Q: A tryptophan sits in a loop at this site on scytalone dehydratase-like protein mdpB from Emericella nidulans. How does an 82-residue minibinder meet it?

The target is: MTLQPTFEGRTPEQCLNVHTDSHPDITGCQAALFEWAESYDSKDWDRLKQCIAPFLRIDYRAFLDKLWEKMPAEEFVAMVSHPHFLGNPLLKTQHFVGTMKWEKVDDSKIVGYHQMRVAHQKHLDSQMKEVVAKGHGHGSATVTYRKINGEWKFAGIEPNIRWTEFGGEGIFGPPEKEENGVAADDQVMNSNGSSEVEERNGHVVNKAVEVRSV

The starting binder is: GREEIDEVKEALRRLAKALYRRSLELEAEGDEDADRRGFALFKLMLDVLRLLDQNAGDDPDLDEMRRVGRRAARRAERVLAQ

A: Every structure and binding effect here comes from computation, with nothing measured. The binder's helix 2 lays L46 and D53 against that tryptophan, target W68, and F39 and F42 against target H84. Helix 1 covers target H82 and P83.

Q: Each round mutates the working design, the best binder so far. What do L46Y and D53V do in round 1?

A: Predicted affinity is far lower. Binder L46 originally touches target K66, W68 and M79, while D53 hydrogen-bonds to the backbone of target E69 and K70. The variant has no reliable placement. Tyrosine may crowd the site, and valine's side chain cannot make those bonds.

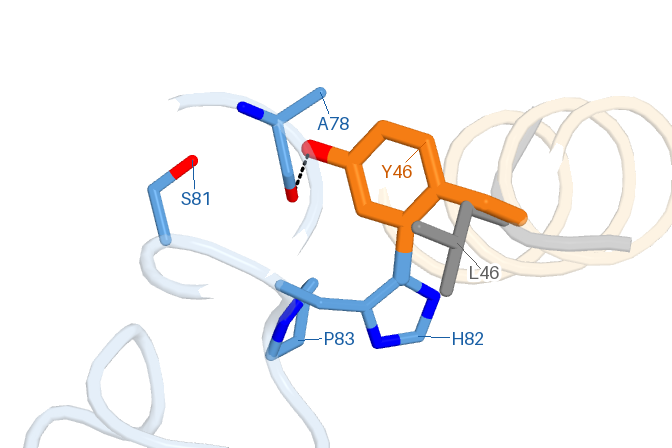
L46Y near target A78, S81, H82 and P83, with the old binder overlaid on the new pose, old side chain gray, new orange and target blue. These views use one predicted model apiece and draw its polar contacts as dashes; the text follows the consensus of the predictions, so the two can differ.

Q: Round 2 makes S23T in helix 1 and D35V in helix 2. What follows?

A: The pair is far inferior by the score. Binder S23 starts out hydrogen-bonded to target H82, and D35 has a backbone hydrogen bond with target H84. The new pose is too uncertain to trace either.

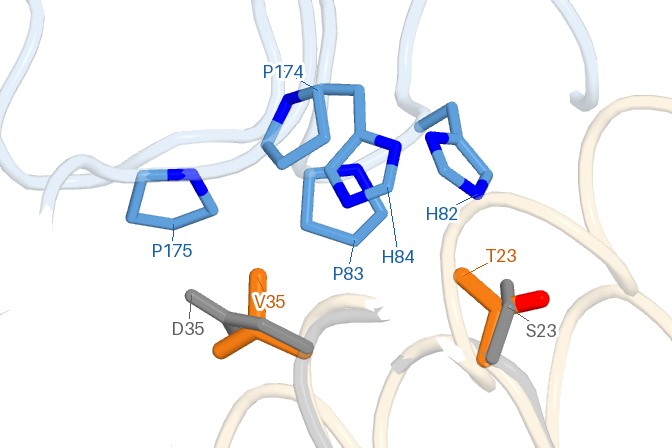
D35V and S23T with target H82, P83 and H84.

Q: And round 3, with R36T and D47N in helix 2?

A: Predicted affinity is much lower, with no dependable pose. Binder R36 had rested on target P174, and D47 had formed a salt bridge with target K66. Neutral asparagine cannot keep that charge pairing, which may contribute.

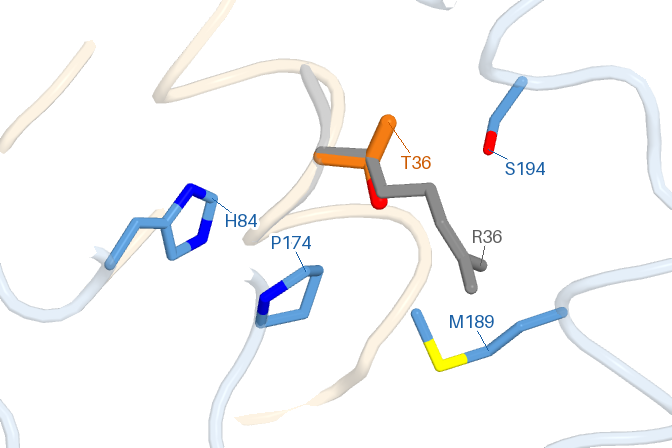
R36T with target H84, P174 and M189.

Q: What about Y20M and R36N in round 4?

A: By the score, this is far inferior, and its placement is unresolved. It removes the helix 1 ring that lies against target A78 and H82, along with the arginine beside target P174. Either loss could matter.

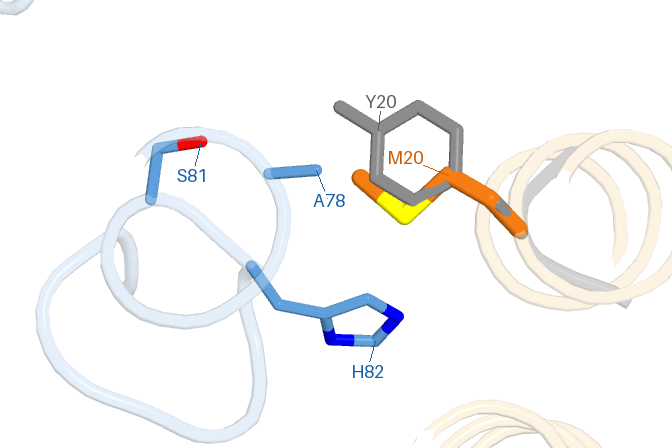
Y20M with target A78, S81 and H82.

Q: Round 5 puts S23A, L24A and E25A into helix 1. How does it fare?

A: Predicted affinity is far lower, and no clear pose emerges. Alanine removes the hydroxyl that bonds to target H82 and shortens the leucine touching target H82 and P83. Binder E25 has no consistent contact to lose.

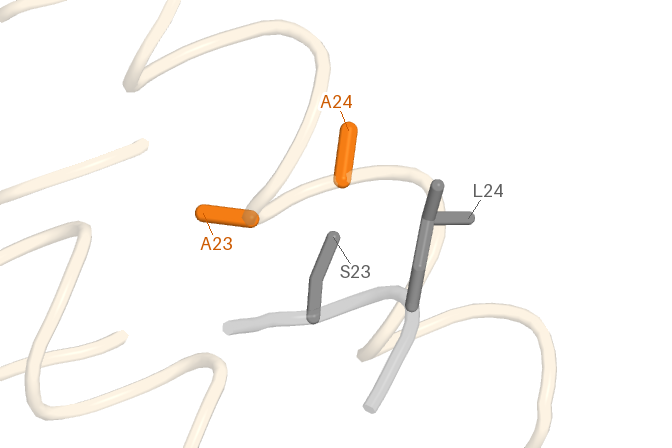
L24A and S23A, with no target residue near enough to draw.

Q: How do S23N, D35W and R50W compare in round 6?

A: They are far inferior by the score. The original residues meet target H82, H84 and K66, respectively. Two bulky tryptophans may be hard to accommodate, but the model offers no trustworthy arrangement to check.

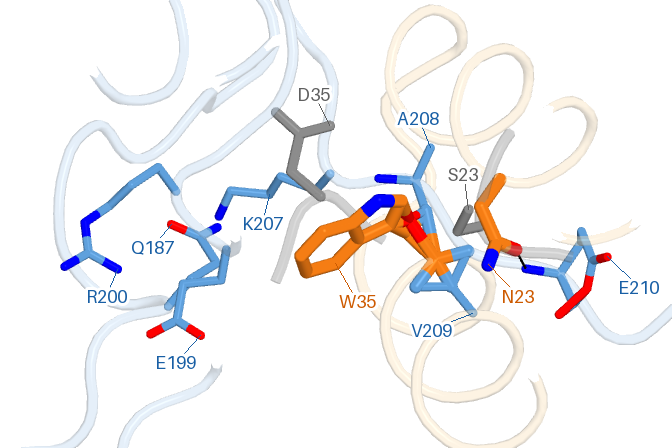
D35W and S23N with target Q187, E199, R200 and K207.

Q: What happens with R36M and D53R in round 7?

A: Predicted affinity is much lower, and the docking is uncertain. Binder R36 had touched target P174. D53 can accept hydrogen bonds from the target backbone, a role that a long, positive arginine probably cannot fill.

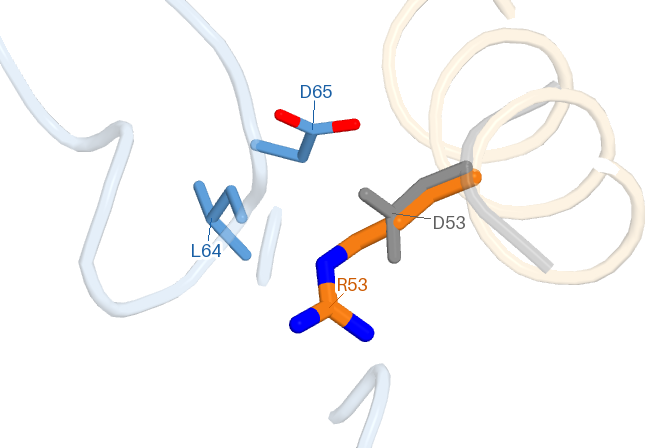
D53R with target L64 and D65.

Q: And D35W, R36T and D47Y in round 8?

A: This variant is far inferior by the score, without a convincing pose. It changes the partners of target H84, P174 and K66 together, including the salt bridge's acid, so no single cause stands out.

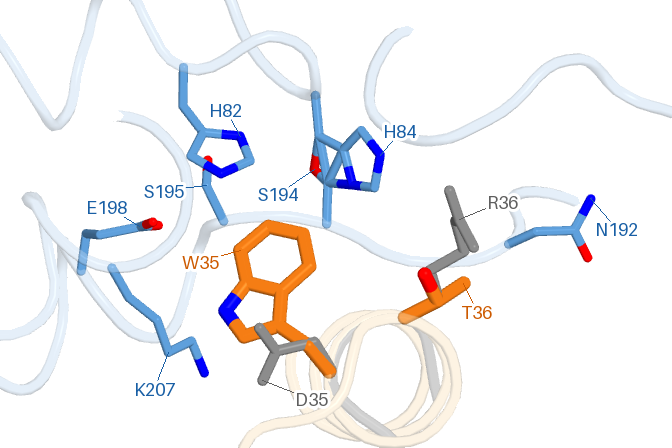
D35W and R36T with target H82, H84 and N192.

Q: Round 9 brings E32R and R50Q, both in helix 2. What is the result?

A: Predicted affinity is higher, and both mutations enter the working design. Binder Q50 keeps the contact with target K66, adds W68 and hydrogen-bonds to the L67 backbone. Binder L49 also reaches target W68, while position 32 has no stable contact before or after. Neutral glutamine plausibly suits a neighboring lysine better than arginine does, though the pair shares the credit.

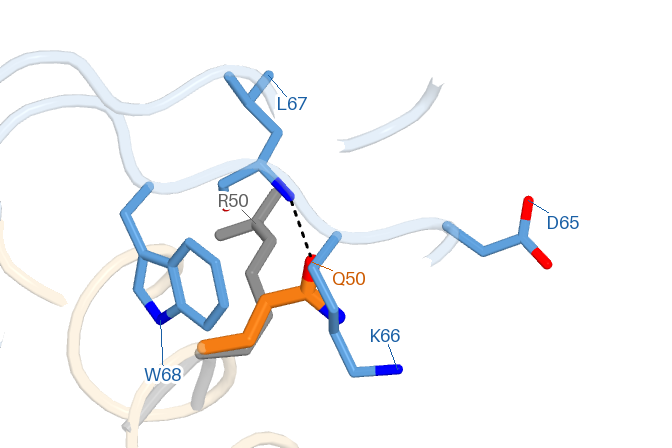
R50Q with target D65, K66, L67 and W68.

Q: What of round 10, with E27K in helix 1 and D31G in the following loop?

A: It is slightly superior by the score, so both carry forward. The pose shifts, and binder K27 touches target H84 as well as P83. Neither residue at position 31 steadily meets the target; glycine might help the loop turn.

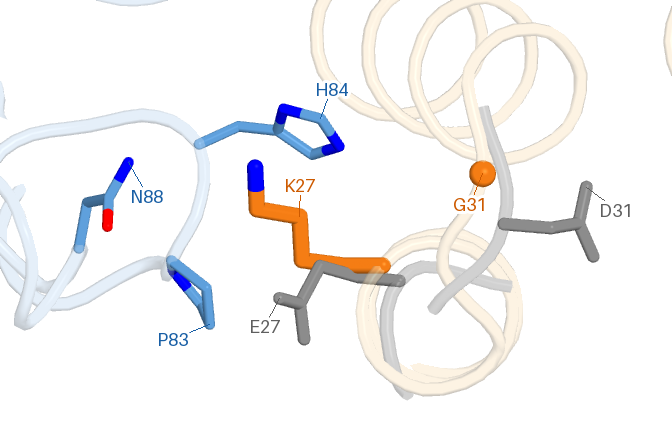
E27K and D31G with target P83, H84 and N88.

Q: Round 11 combines K9R, L24A and F39Y. Where does that land?

A: Predicted affinity is slightly higher, and all three join the working design. Binder Y39 retains phenylalanine's contacts with target H84, F172, G173 and P174. A24 keeps target P83 but leaves H82, and position 9 in helix 1 still has no regular partner.

As the binder shifts, its M45 reaches target H82 and its L49 gains a backbone hydrogen bond with target W68. However, binder F42 loses target M79, and K27 approaches the similarly charged target K122. These trades may explain the small margin.

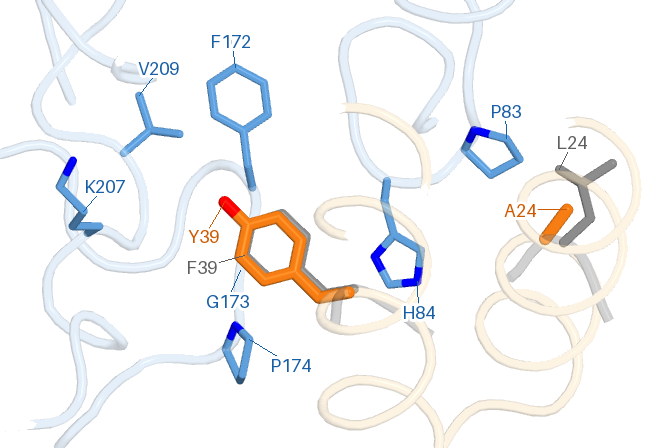
F39Y and L24A with target P83, H84, F172 and P174.

Q: How about L49Y and D53Y, along helix 2, in round 12?

A: The pair is inferior by the score. Binder Y49 keeps leucine's partners, target W68, M71 and E75. Y53 spreads over more surface and hydrogen-bonds to target E75, but aspartate's bonds to the E69 and K70 backbone give way to a backbone-to-backbone bond with E69. Binder Q50 also loses target W68. The added contact apparently does not compensate.

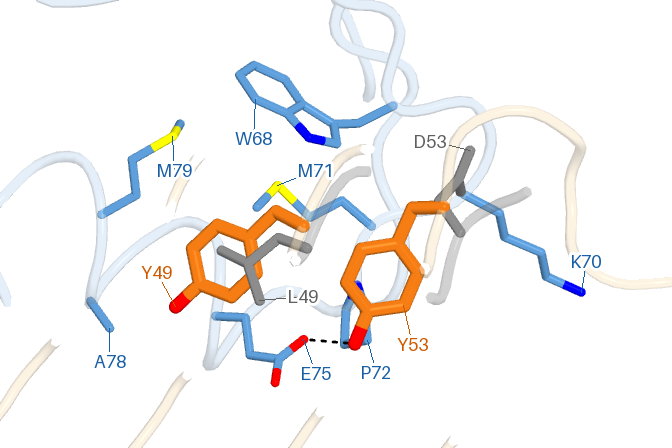
D53Y and L49Y with target W68, K70, M71 and E75.

Q: What do Y20H and L46V give in round 13?

A: Predicted affinity is about unchanged, and the working design stays. Binder H20 still lies against target A78 and H82, adding hydrogen bonds. V46 keeps target W68 and M79 and adds K66. Binder M45 and L49 lose their packing against target H82 and W68, respectively, perhaps offsetting the gains.

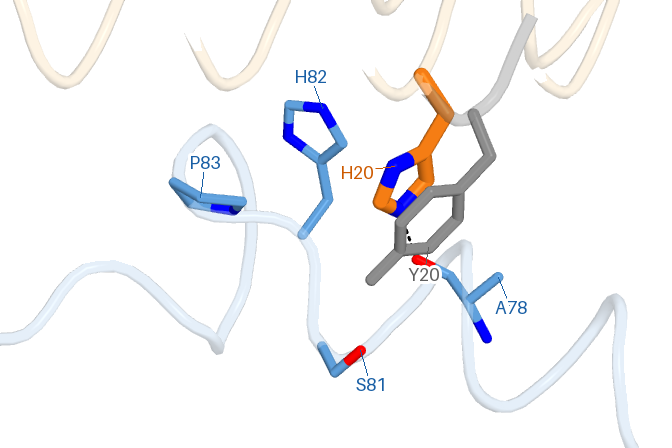
Y20H with target A78, S81, H82 and P83.

Q: And S23T with L49N in round 14?

A: By the score, it is far inferior. Binder T23 preserves the hydrogen bond to target H82, but N49 only grazes target W68 and E75 and leaves M71. The binder moves, and its A24 and K27 lose target P83 and H84, respectively. Polar asparagine probably suits this largely nonpolar patch poorly, although threonine may contribute too.

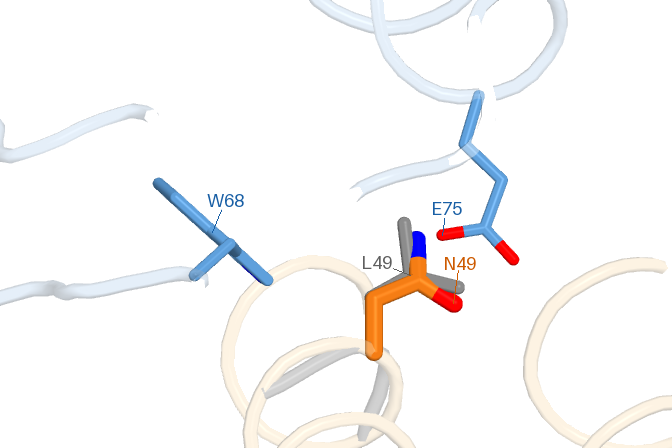
L49N with target W68 and E75.

Q: Round 15 has Y39M, L46M and Q50E. How does it rank?

A: Predicted affinity is far lower. Binder M39 loses target G173 and P174, while M46 adds target L64. E50 gains a salt bridge to target K66 but gives up the L67 backbone bond, and binder F42 loses target F85. The ring and that hydrogen bond may be worth more than the new charge pair.

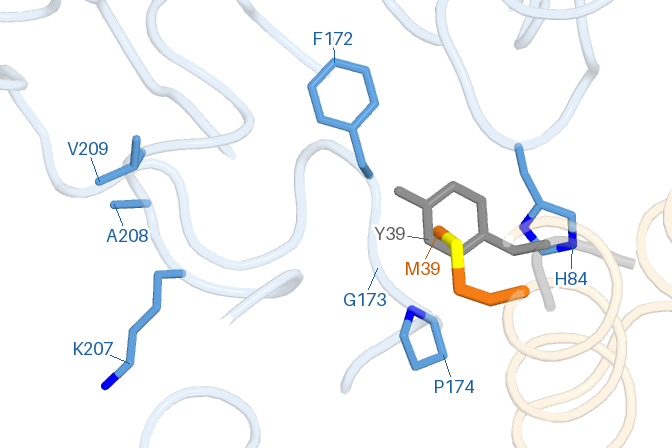
Y39M with target H84, F172, G173 and P174.

Q: What comes of E25A, Y39R and L46I in round 16?

A: The variant is far inferior by the score and cannot be placed reliably. Arginine replaces the ring against target H84 and P174, isoleucine reshapes the side chain facing target W68 and M79, and binder E25 had no lasting contact. Losing the ring is a plausible but unisolated cause.

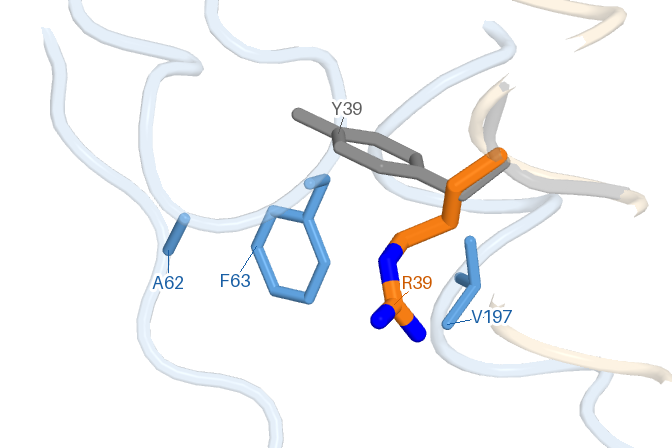
Y39R with target A62, F63 and V197.

Q: Which design ranks highest overall?

A: The round 11 design, carrying K9R, L24A, E27K, D31G, E32R, F39Y and R50Q. Its predicted affinity is far higher than the start's, and its confidently modelled interface includes a salt bridge from binder R32 to target E178.

Its sequence is: GREEIDEVREALRRLAKALYRRSAELKAEGGRDADRRGYALFKLMLDVLQLLDQNAGDDPDLDEMRRVGRRAARRAERVLAQ

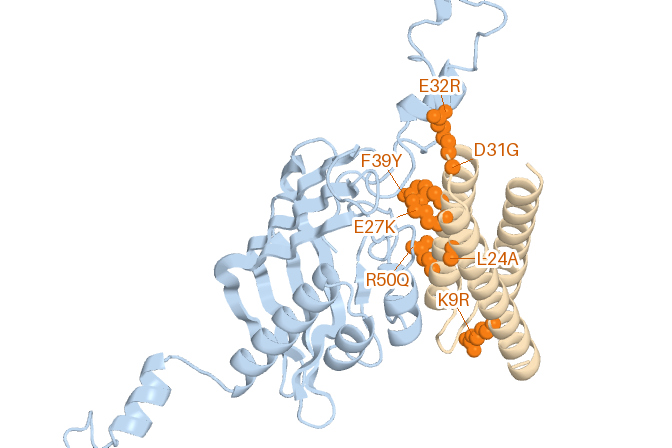
The final complex, with target pale blue, binder pale orange and side chains that differ from the start as orange spheres.

Q: What does this target want from a binder?

A: Because mutations come in groups, individual preferences are inferences. Around target H82 and H84, the predictions favor binder rings at 20, 39 and 42 and serine at 23, with alanine tolerated at 24. Around target W68, they favor aliphatic side chains at 46 and 49, aspartate at 47 for target K66, and glutamine at 50 and aspartate at 53 to hydrogen-bond with the loop's backbone. They disfavor combinations that remove the ring at 39, put asparagine at 49, or replace binder S23, D35, R36, D47 or D53.